Engineer: How does a small helical protein grip a surface made largely of loops, where exposed backbone and charged side chains lie among patches of nonpolar atoms? The target is an Ivy family c-type lysozyme inhibitor from Methylobacterium, and the minibinder has 75 residues.

Target sequence: MRTLLAALFLAATAGEAVAADVYLFDLLHRPDYKRAYSAMLKSNPALPKWVAAYSRTLNGPSQAAKDISADGETYLLADVCKVHDCMDHKLQVIFSPDGRQAWGRLYENGNISWIGRPSPGLRKAAEQIEF

Starting binder: SKEAKKKFKRVDDKLAELLKEDEELFKQFEQLFDFLSISTAKSEEFVKQVEKLKSPEEAEKLLEEVEEKYKIKAN

Modelled complex:
Amino acid sequence: MRTLLAALFLAATAGEAVAADVYLFDLLHRPDYKRAYSAMLKSNPALPKWVAAYSRTLNGPSQAAKDISADGETYLLADVCKVHDCMDHKLQVIFSPDGRQAWGRLYENGNISWIGRPSPGLRKAAEQIEF
Amino acid sequence: SKEAKKKFKRVDDKLAELLKEDEELFKQFEQLFDFLSISTAKSEEFVKQVEKLKSPEEAEKLLEEVEEKYKIKAN
Repeated sequence: MRTLLAALFLAATAGEAVAADVYLFDLLHRPDYKRAYSAMLKSNPALPKWVAAYSRTLNGPSQAAKDISADGETYLLADVCKVHDCMDHKLQVIFSPDGRQAWGRLYENGNISWIGRPSPGLRKAAEQIEF
Repeated sequence: SKEAKKKFKRVDDKLAELLKEDEELFKQFEQLFDFLSISTAKSEEFVKQVEKLKSPEEAEKLLEEVEEKYKIKAN
């Protein structure tokens, strides 16, 4: 079973692509990811304005997205920080394997909060990732 | 932190003058520096590299190198 999963990943990366980096602003150009992000925003109407505006502006520095594993599934974690305030205003966005659902992990002046309700396994995995 | 603010201002003033005719490249540098300021080591290295810049072409090259090195992207 592990060999089949390893073969799938190797086949996906072999010969076609050097592991090209993808960023949150790239993901939000894709309809499914943009809809997932928008749905995440609607689930919590009290979000900071810079988080709410990001789906339109796409303005801010972003780190290359990375895979995280939880409950036997592979999720995609991307991030962005607030222009001119990156030290104290950071957002991680986690997309489901099919890109149709999203959760946020928000750092604001030392306070960490979740946007949406990820599974306990996903929350634990995401909490291993530094902001 | 007072020292960091002085370094940021020197870098910002130099970039503003060097890139006065390329507003988009200047904004990309500001975003990159804003991100790198999270790390003292990375921001100090970046400041040293910026201080050595002599042309907008060198600046564009540096931006690409730093973005690749740290896997970050301005937008």

Analyst: Polar groups that give up water need new partners, and nonpolar surfaces need a close fit. All structures and binding effects discussed here come from computational prediction, not laboratory measurement.

Engineer: The first trial makes the binder changes Gln31Gly and Asn75Pro. Is this version expected to bind better than the start?

Analyst: No, it is predicted to be a poorer binder. Gln31, in helix 2, originally hydrogen bonds to target Asn59 and touches Gly60 and Pro61. The terminal Asn75 meets target Phe25 and bonds to the backbone of Leu58 and Gly60. The variant cannot be placed reliably. Glycine can destabilize a helix and proline lacks a backbone NH, so either could be responsible.

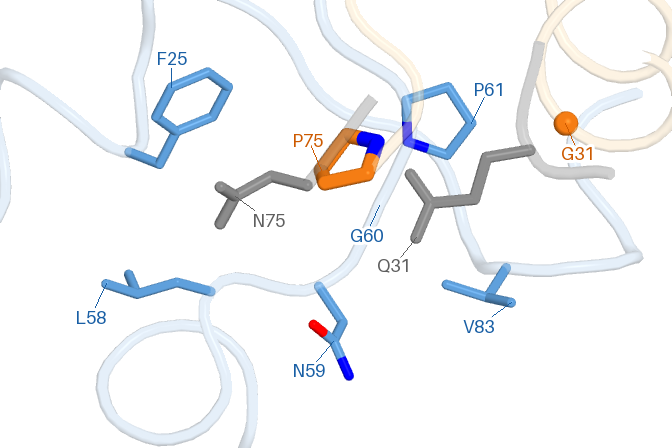
Asn75Pro and Gln31Gly near target Phe25, Leu58, Asn59, Gly60 and Pro61, with old side chains gray, new ones orange and target residues blue. In every panel, a dashed line is a polar contact in that particular model; the description keeps to bonds found in a majority of the models.

Engineer: Is the Ser37Asn and Ala74Val variant predicted to be the better binder?

Analyst: No, predicted worse. Ser37 in helix 2 only grazes target Met87, and Ala74 in the tail grazes Phe25 and Pro61. Both replacements add bulk, but the variant's position is uncertain, and such light contacts don't explain the loss.

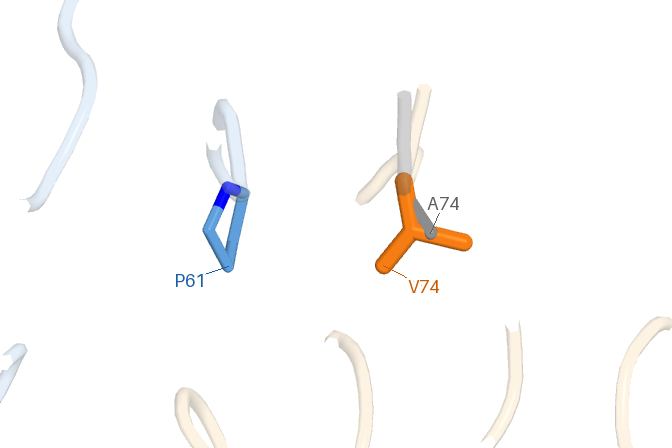
Ala74Val beside target Pro61.

Engineer: Say what Ile38Glu with Lys73Trp does to the interaction.

Analyst: It loosens the predicted interaction greatly, leaving no dependable binding arrangement. Ile38 in helix 2 lightly meets target Cys86, Met87 and Lys90. Lys73 in the tail lies against target Tyr23 and Phe25 and pairs its backbone with Ser62. A charge near nonpolar atoms or an oversized ring could each be costly.

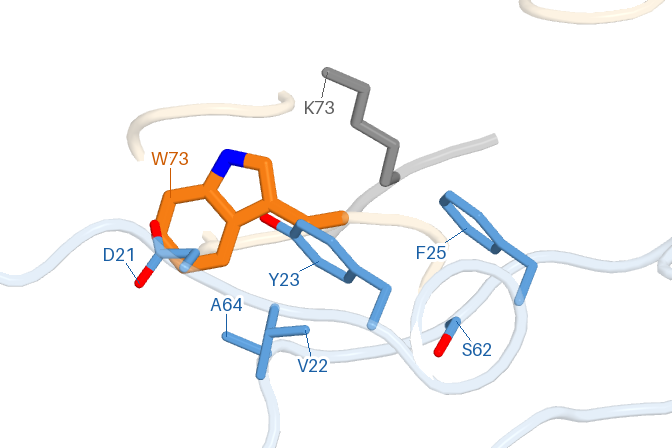
Lys73Trp laid onto the earlier design's pose, near target Tyr23, Phe25 and Ser62.

Engineer: Is Gln31Ser with Ser37Met deleterious to binding?

Analyst: Yes, predicted deleterious, and the docking becomes unreliable. Serine may not reach target Asn59 as Gln31 does, while methionine needs more room than Ser37 beside target Met87. The two effects cannot be separated. The start remains the running best.

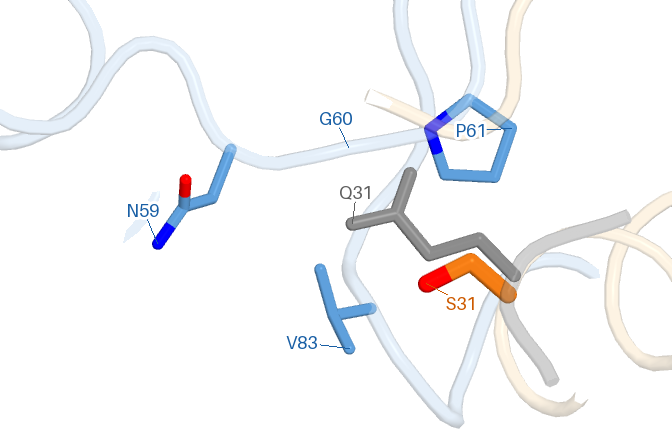
Gln31Ser near target Asn59, Gly60 and Pro61.

Engineer: Does Glu68His make a better binder than the running best?

Analyst: No, they are predicted to be on par. Glu68, in helix 4, sits near the like charge of target Asp21, whereas histidine makes no lasting contact. That repulsion apparently costs little, and the change is not kept.

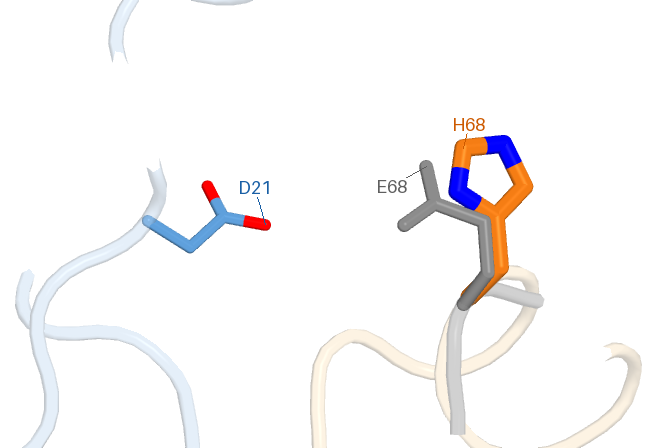
Glu68His near target Asp21.

Engineer: Is the Lys71Leu variant predicted to bind better?

Analyst: No, predicted worse. Lys71, in the tail, rests against target Asp21, forms a salt bridge with it and pairs its backbone with Ala64. Leucine cannot form that bridge, and the complex becomes uncertain. The charge pair plausibly helps hold the tail in this particular design.

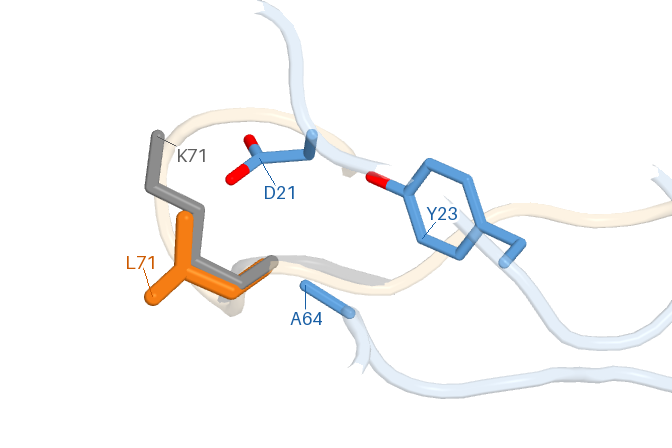
Lys71Leu near target Asp21, Tyr23 and Ala64.

Engineer: What do Phe26Lys and Ala74Ile do to the interaction?

Analyst: They tighten it greatly in the prediction, and this becomes the running best. Position 26, in helix 2, has no persistent target contact before or after, and Ile74 only brushes target Pro61. Elsewhere, binder Asp34 gains contact with target Asp85, and Phe35 with Ser62 and Cys81, while Gln31 loses its contacts. Helix 2 may settle differently, but the local contacts don't explain the gain or single out either change.

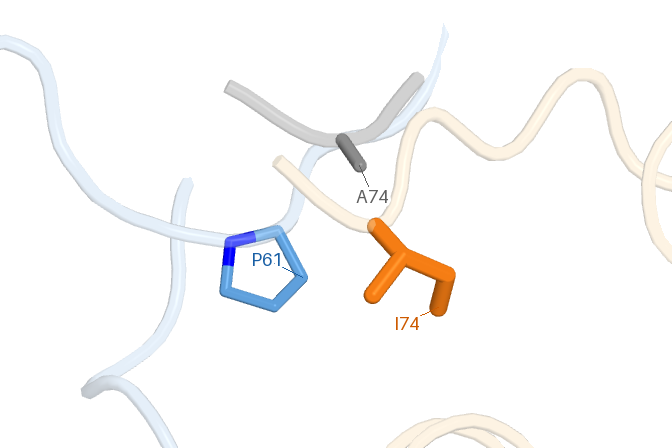
Ala74Ile beside target Pro61.

Engineer: Does Phe35Leu harm binding?

Analyst: No, it is predicted to be advantageous, and it is carried forward. Phe35 in helix 2 touches target Pro61, Ser62, Gln63 and Cys81, while leucine keeps only Pro61. The binder shifts, so that its Ser1 hydrogen bonds to target Asp88 and its Lys7 meets Met87. Binder Asp34 loses contact with target Asp85, and Ile38 with Lys90 and Tyr107. Removing the ring may allow a better overall seating.

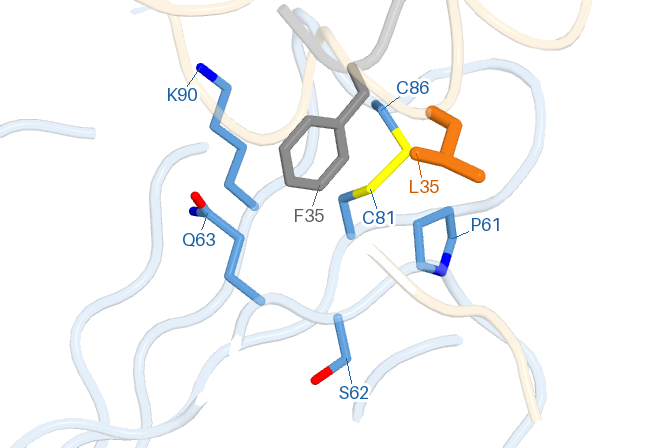
Phe35Leu near target Pro61, Ser62, Gln63 and Cys81.

Engineer: Is the version with Ser37Glu and Asn75Phe a better binder than the running best?

Analyst: No, it is predicted to be a far poorer binder, with no trustworthy placement. In the running best, Ser37 nestles against target Cys86 and Met87 and bonds through its backbone to Lys90, while Asn75 lies against Phe25 and Leu58. Either larger residue might crowd its site, and glutamate also brings a charge.

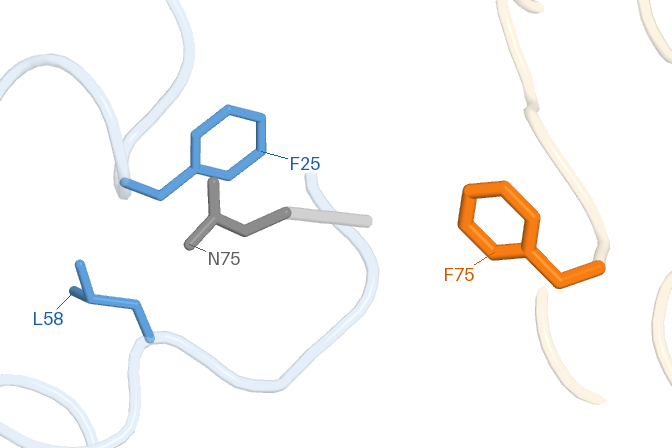
Asn75Phe laid onto the earlier design's pose, beside target Phe25 and Leu58.

Engineer: Is Asp34Glu predicted to improve binding?

Analyst: No, predicted far worse. Asp34, in helix 2, hydrogen bonds to the backbone of target His84, Asp85 and Cys86. Glutamate bonds instead to the backbone of Cys86 and Met87, and through its own backbone to Lys90. The binder shifts, gaining contacts at Gln31 and Leu35 but losing those of Ser1 and Lys7. The charge is unchanged, so the extra methylene probably spoils the carboxylate's fit to this loop.

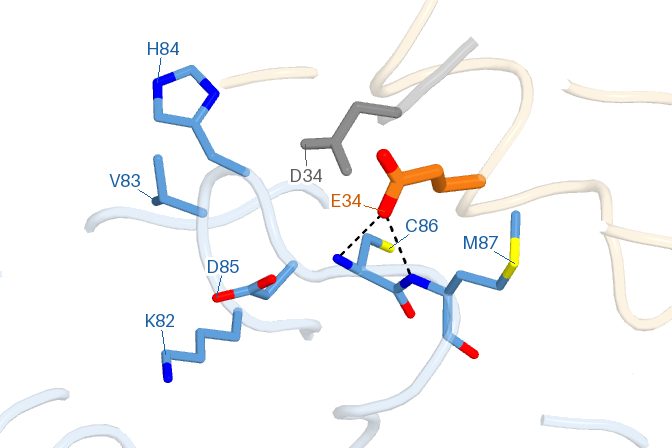
Asp34Glu beside the target loop from Lys82 to Met87.

Engineer: Say what Phe33Leu with Leu35Gln does to the interaction.

Analyst: It tightens the predicted interaction, giving a new running best. In helix 2, Leu33 gives up the contact Phe33 makes with target Met87, while Gln35 still touches Pro61. Binder Ile72 gains contact with Pro61, and Lys71 loses its salt bridge to target Asp21. Neither change can take sole credit, but position 35 evidently tolerates a polar side chain.

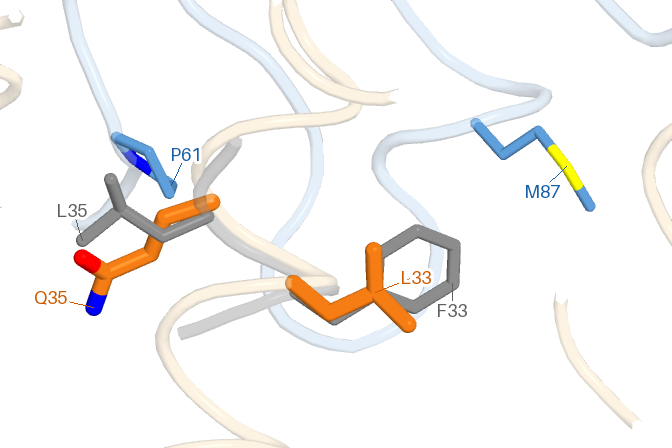
Leu35Gln and Phe33Leu near target Pro61 and Met87.

Engineer: Is Lys5His deleterious?

Analyst: No, it is predicted to be neutral, and it is not kept. In helix 1, histidine retains lysine's contact with target Met87 and adds a hydrogen bond to Asp88. That bond may merely replace bonds to water.

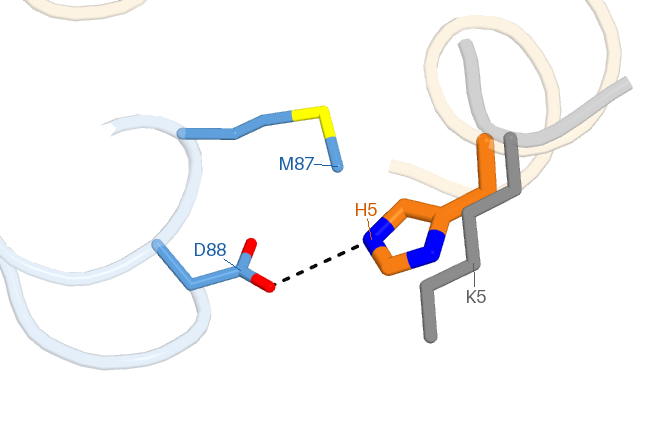
Lys5His near target Met87 and Asp88.

Engineer: Do Thr40Gln and Lys71Leu together make a better binder than the running best?

Analyst: No, the two are on par in the prediction, so the running best stays. Thr40, in helix 3, bonds to target Lys90 and the backbone of Phe131, while glutamine keeps only the backbone pairing with Phe131. Leu71 retains a backbone bond to target Tyr23 and adds one to Ala64. Binder Asp34 loses its close fit against target Cys86, and Ile72 leaves Pro61. Unlike in its earlier trial, Leu71 has no salt bridge to break, which may explain the tolerance, though the changes could also offset each other.

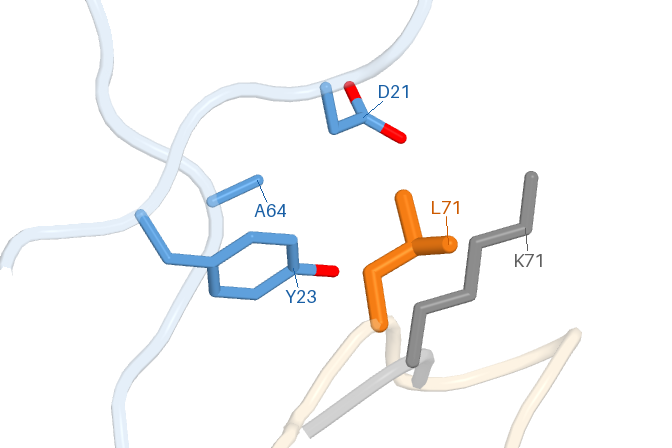
Lys71Leu near target Asp21, Tyr23 and Ala64.

Engineer: Is the Asp34Thr and Ser37Tyr variant predicted to be the better binder?

Analyst: No, predicted far worse. Thr34 only skims target Cys86, forfeiting aspartate's bonds to the loop backbone, whereas Tyr37 keeps serine's contacts. Binder Lys71 regains its salt bridge, but Thr40 loses a bond to target Phe131 and Ile72 leaves Pro61. The missing carboxylate is the likeliest cause, although tyrosine's bulk may contribute.

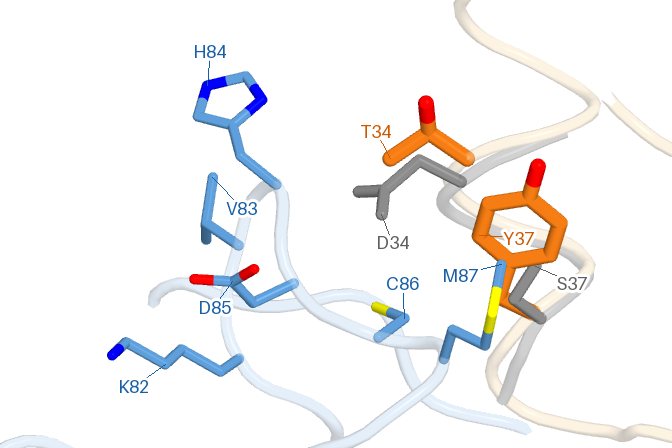
Asp34Thr and Ser37Tyr beside the target loop from Lys82 to Met87.

Engineer: What is the effect of Ser37Val with Asn75Ser?

Analyst: They loosen the modelled interaction greatly. Val37 keeps serine's contacts, but Ser75 hardly reaches target Phe25 and Leu58. Binder Asp34 also loses its bonds to the backbone of target His84 and Asp85. Branched valine may nudge that nearby anchor out of place, though the weakened tail contact could matter too.

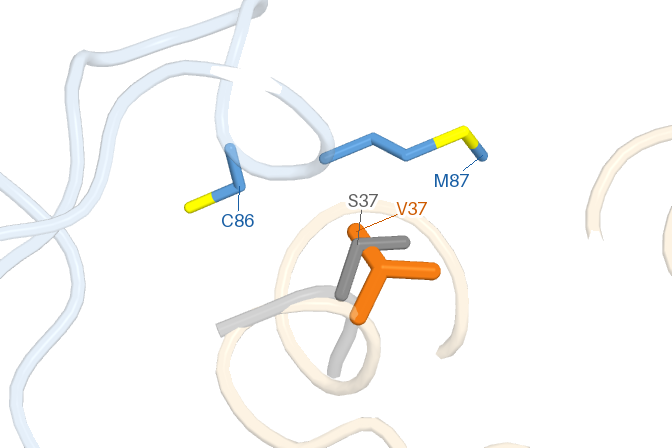
Ser37Val beside target Cys86 and Met87.

Engineer: Are Ile38Val and Ile72Glu deleterious together?

Analyst: Yes, predicted strongly deleterious. Ile38 here fits against target Ser62, Gln63, Asp79, Val80 and Cys81. The shorter valine loses Ser62 and Asp79 and picks up Pro61. In the tail, Glu72 touches target Gln63 instead of Pro61. Poorer filling at 38 and a charge replacing a nonpolar contact at 72 are both plausible costs.

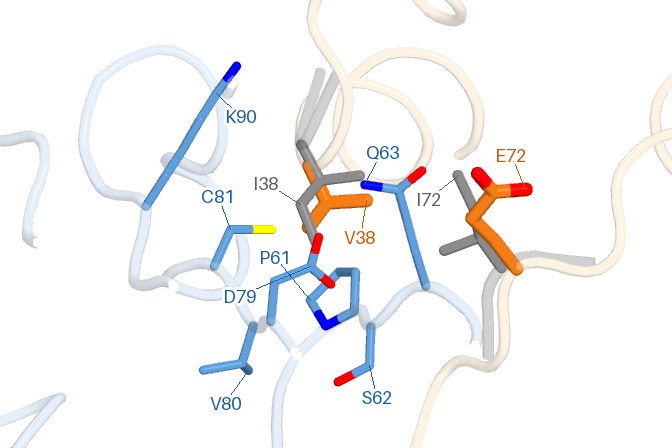
Ile38Val and Ile72Glu near target Pro61, Ser62, Gln63, Asp79, Val80 and Cys81.

Engineer: Which design is best overall?

Analyst: The one carrying Phe26Lys, Phe33Leu, Phe35Gln and Ala74Ile, with position 35 reached by way of leucine. It is predicted to bind far better than the start, and its interface is modelled with confidence.

Final binder: SKEAKKKFKRVDDKLAELLKEDEELKKQFEQLLDQLSISTAKSEEFVKQVEKLKSPEEAEKLLEEVEEKYKIKIN

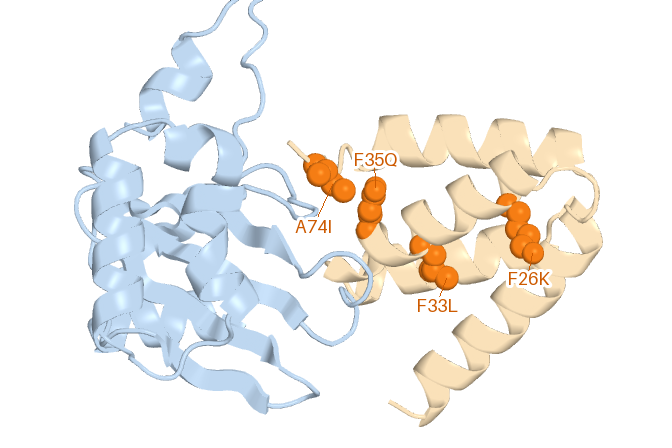
The whole final complex, with the target pale blue, the binder pale orange and side chains that differ from the start as orange spheres.

Engineer: So what does this target want from a binder?

Analyst: Most clearly, the predictions favor aspartate at binder position 34, a short carboxylate reaching the backbone of target His84, Asp85 and Cys86. Nearby they favor small Ser37 against target Cys86 and Met87, and Ile38 filling the space by Val80 and Cys81, though that evidence comes from paired changes. Position 35 does better with leucine than phenylalanine, and accepts glutamine.

The binder's tail supplies another grip, with nonpolar Ile72 and Ile74 at target Pro61, Lys73 along Tyr23 and Phe25, and Asn75 against Phe25 and Leu58. Around the edges, binder Lys5 and Phe8 meet target Met87, Thr40 bonds to Lys90 and Phe131, and Lys42 bonds to Gln63.

The predictions argue against lengthening or removing the carboxylate at 34 and, less certainly, against enlarging 37, shortening 38, putting acids at 38 or 72, or replacing Lys73 or Asn75. Adding a peripheral hydrogen bond or relieving a peripheral repulsion brings no clear predicted gain.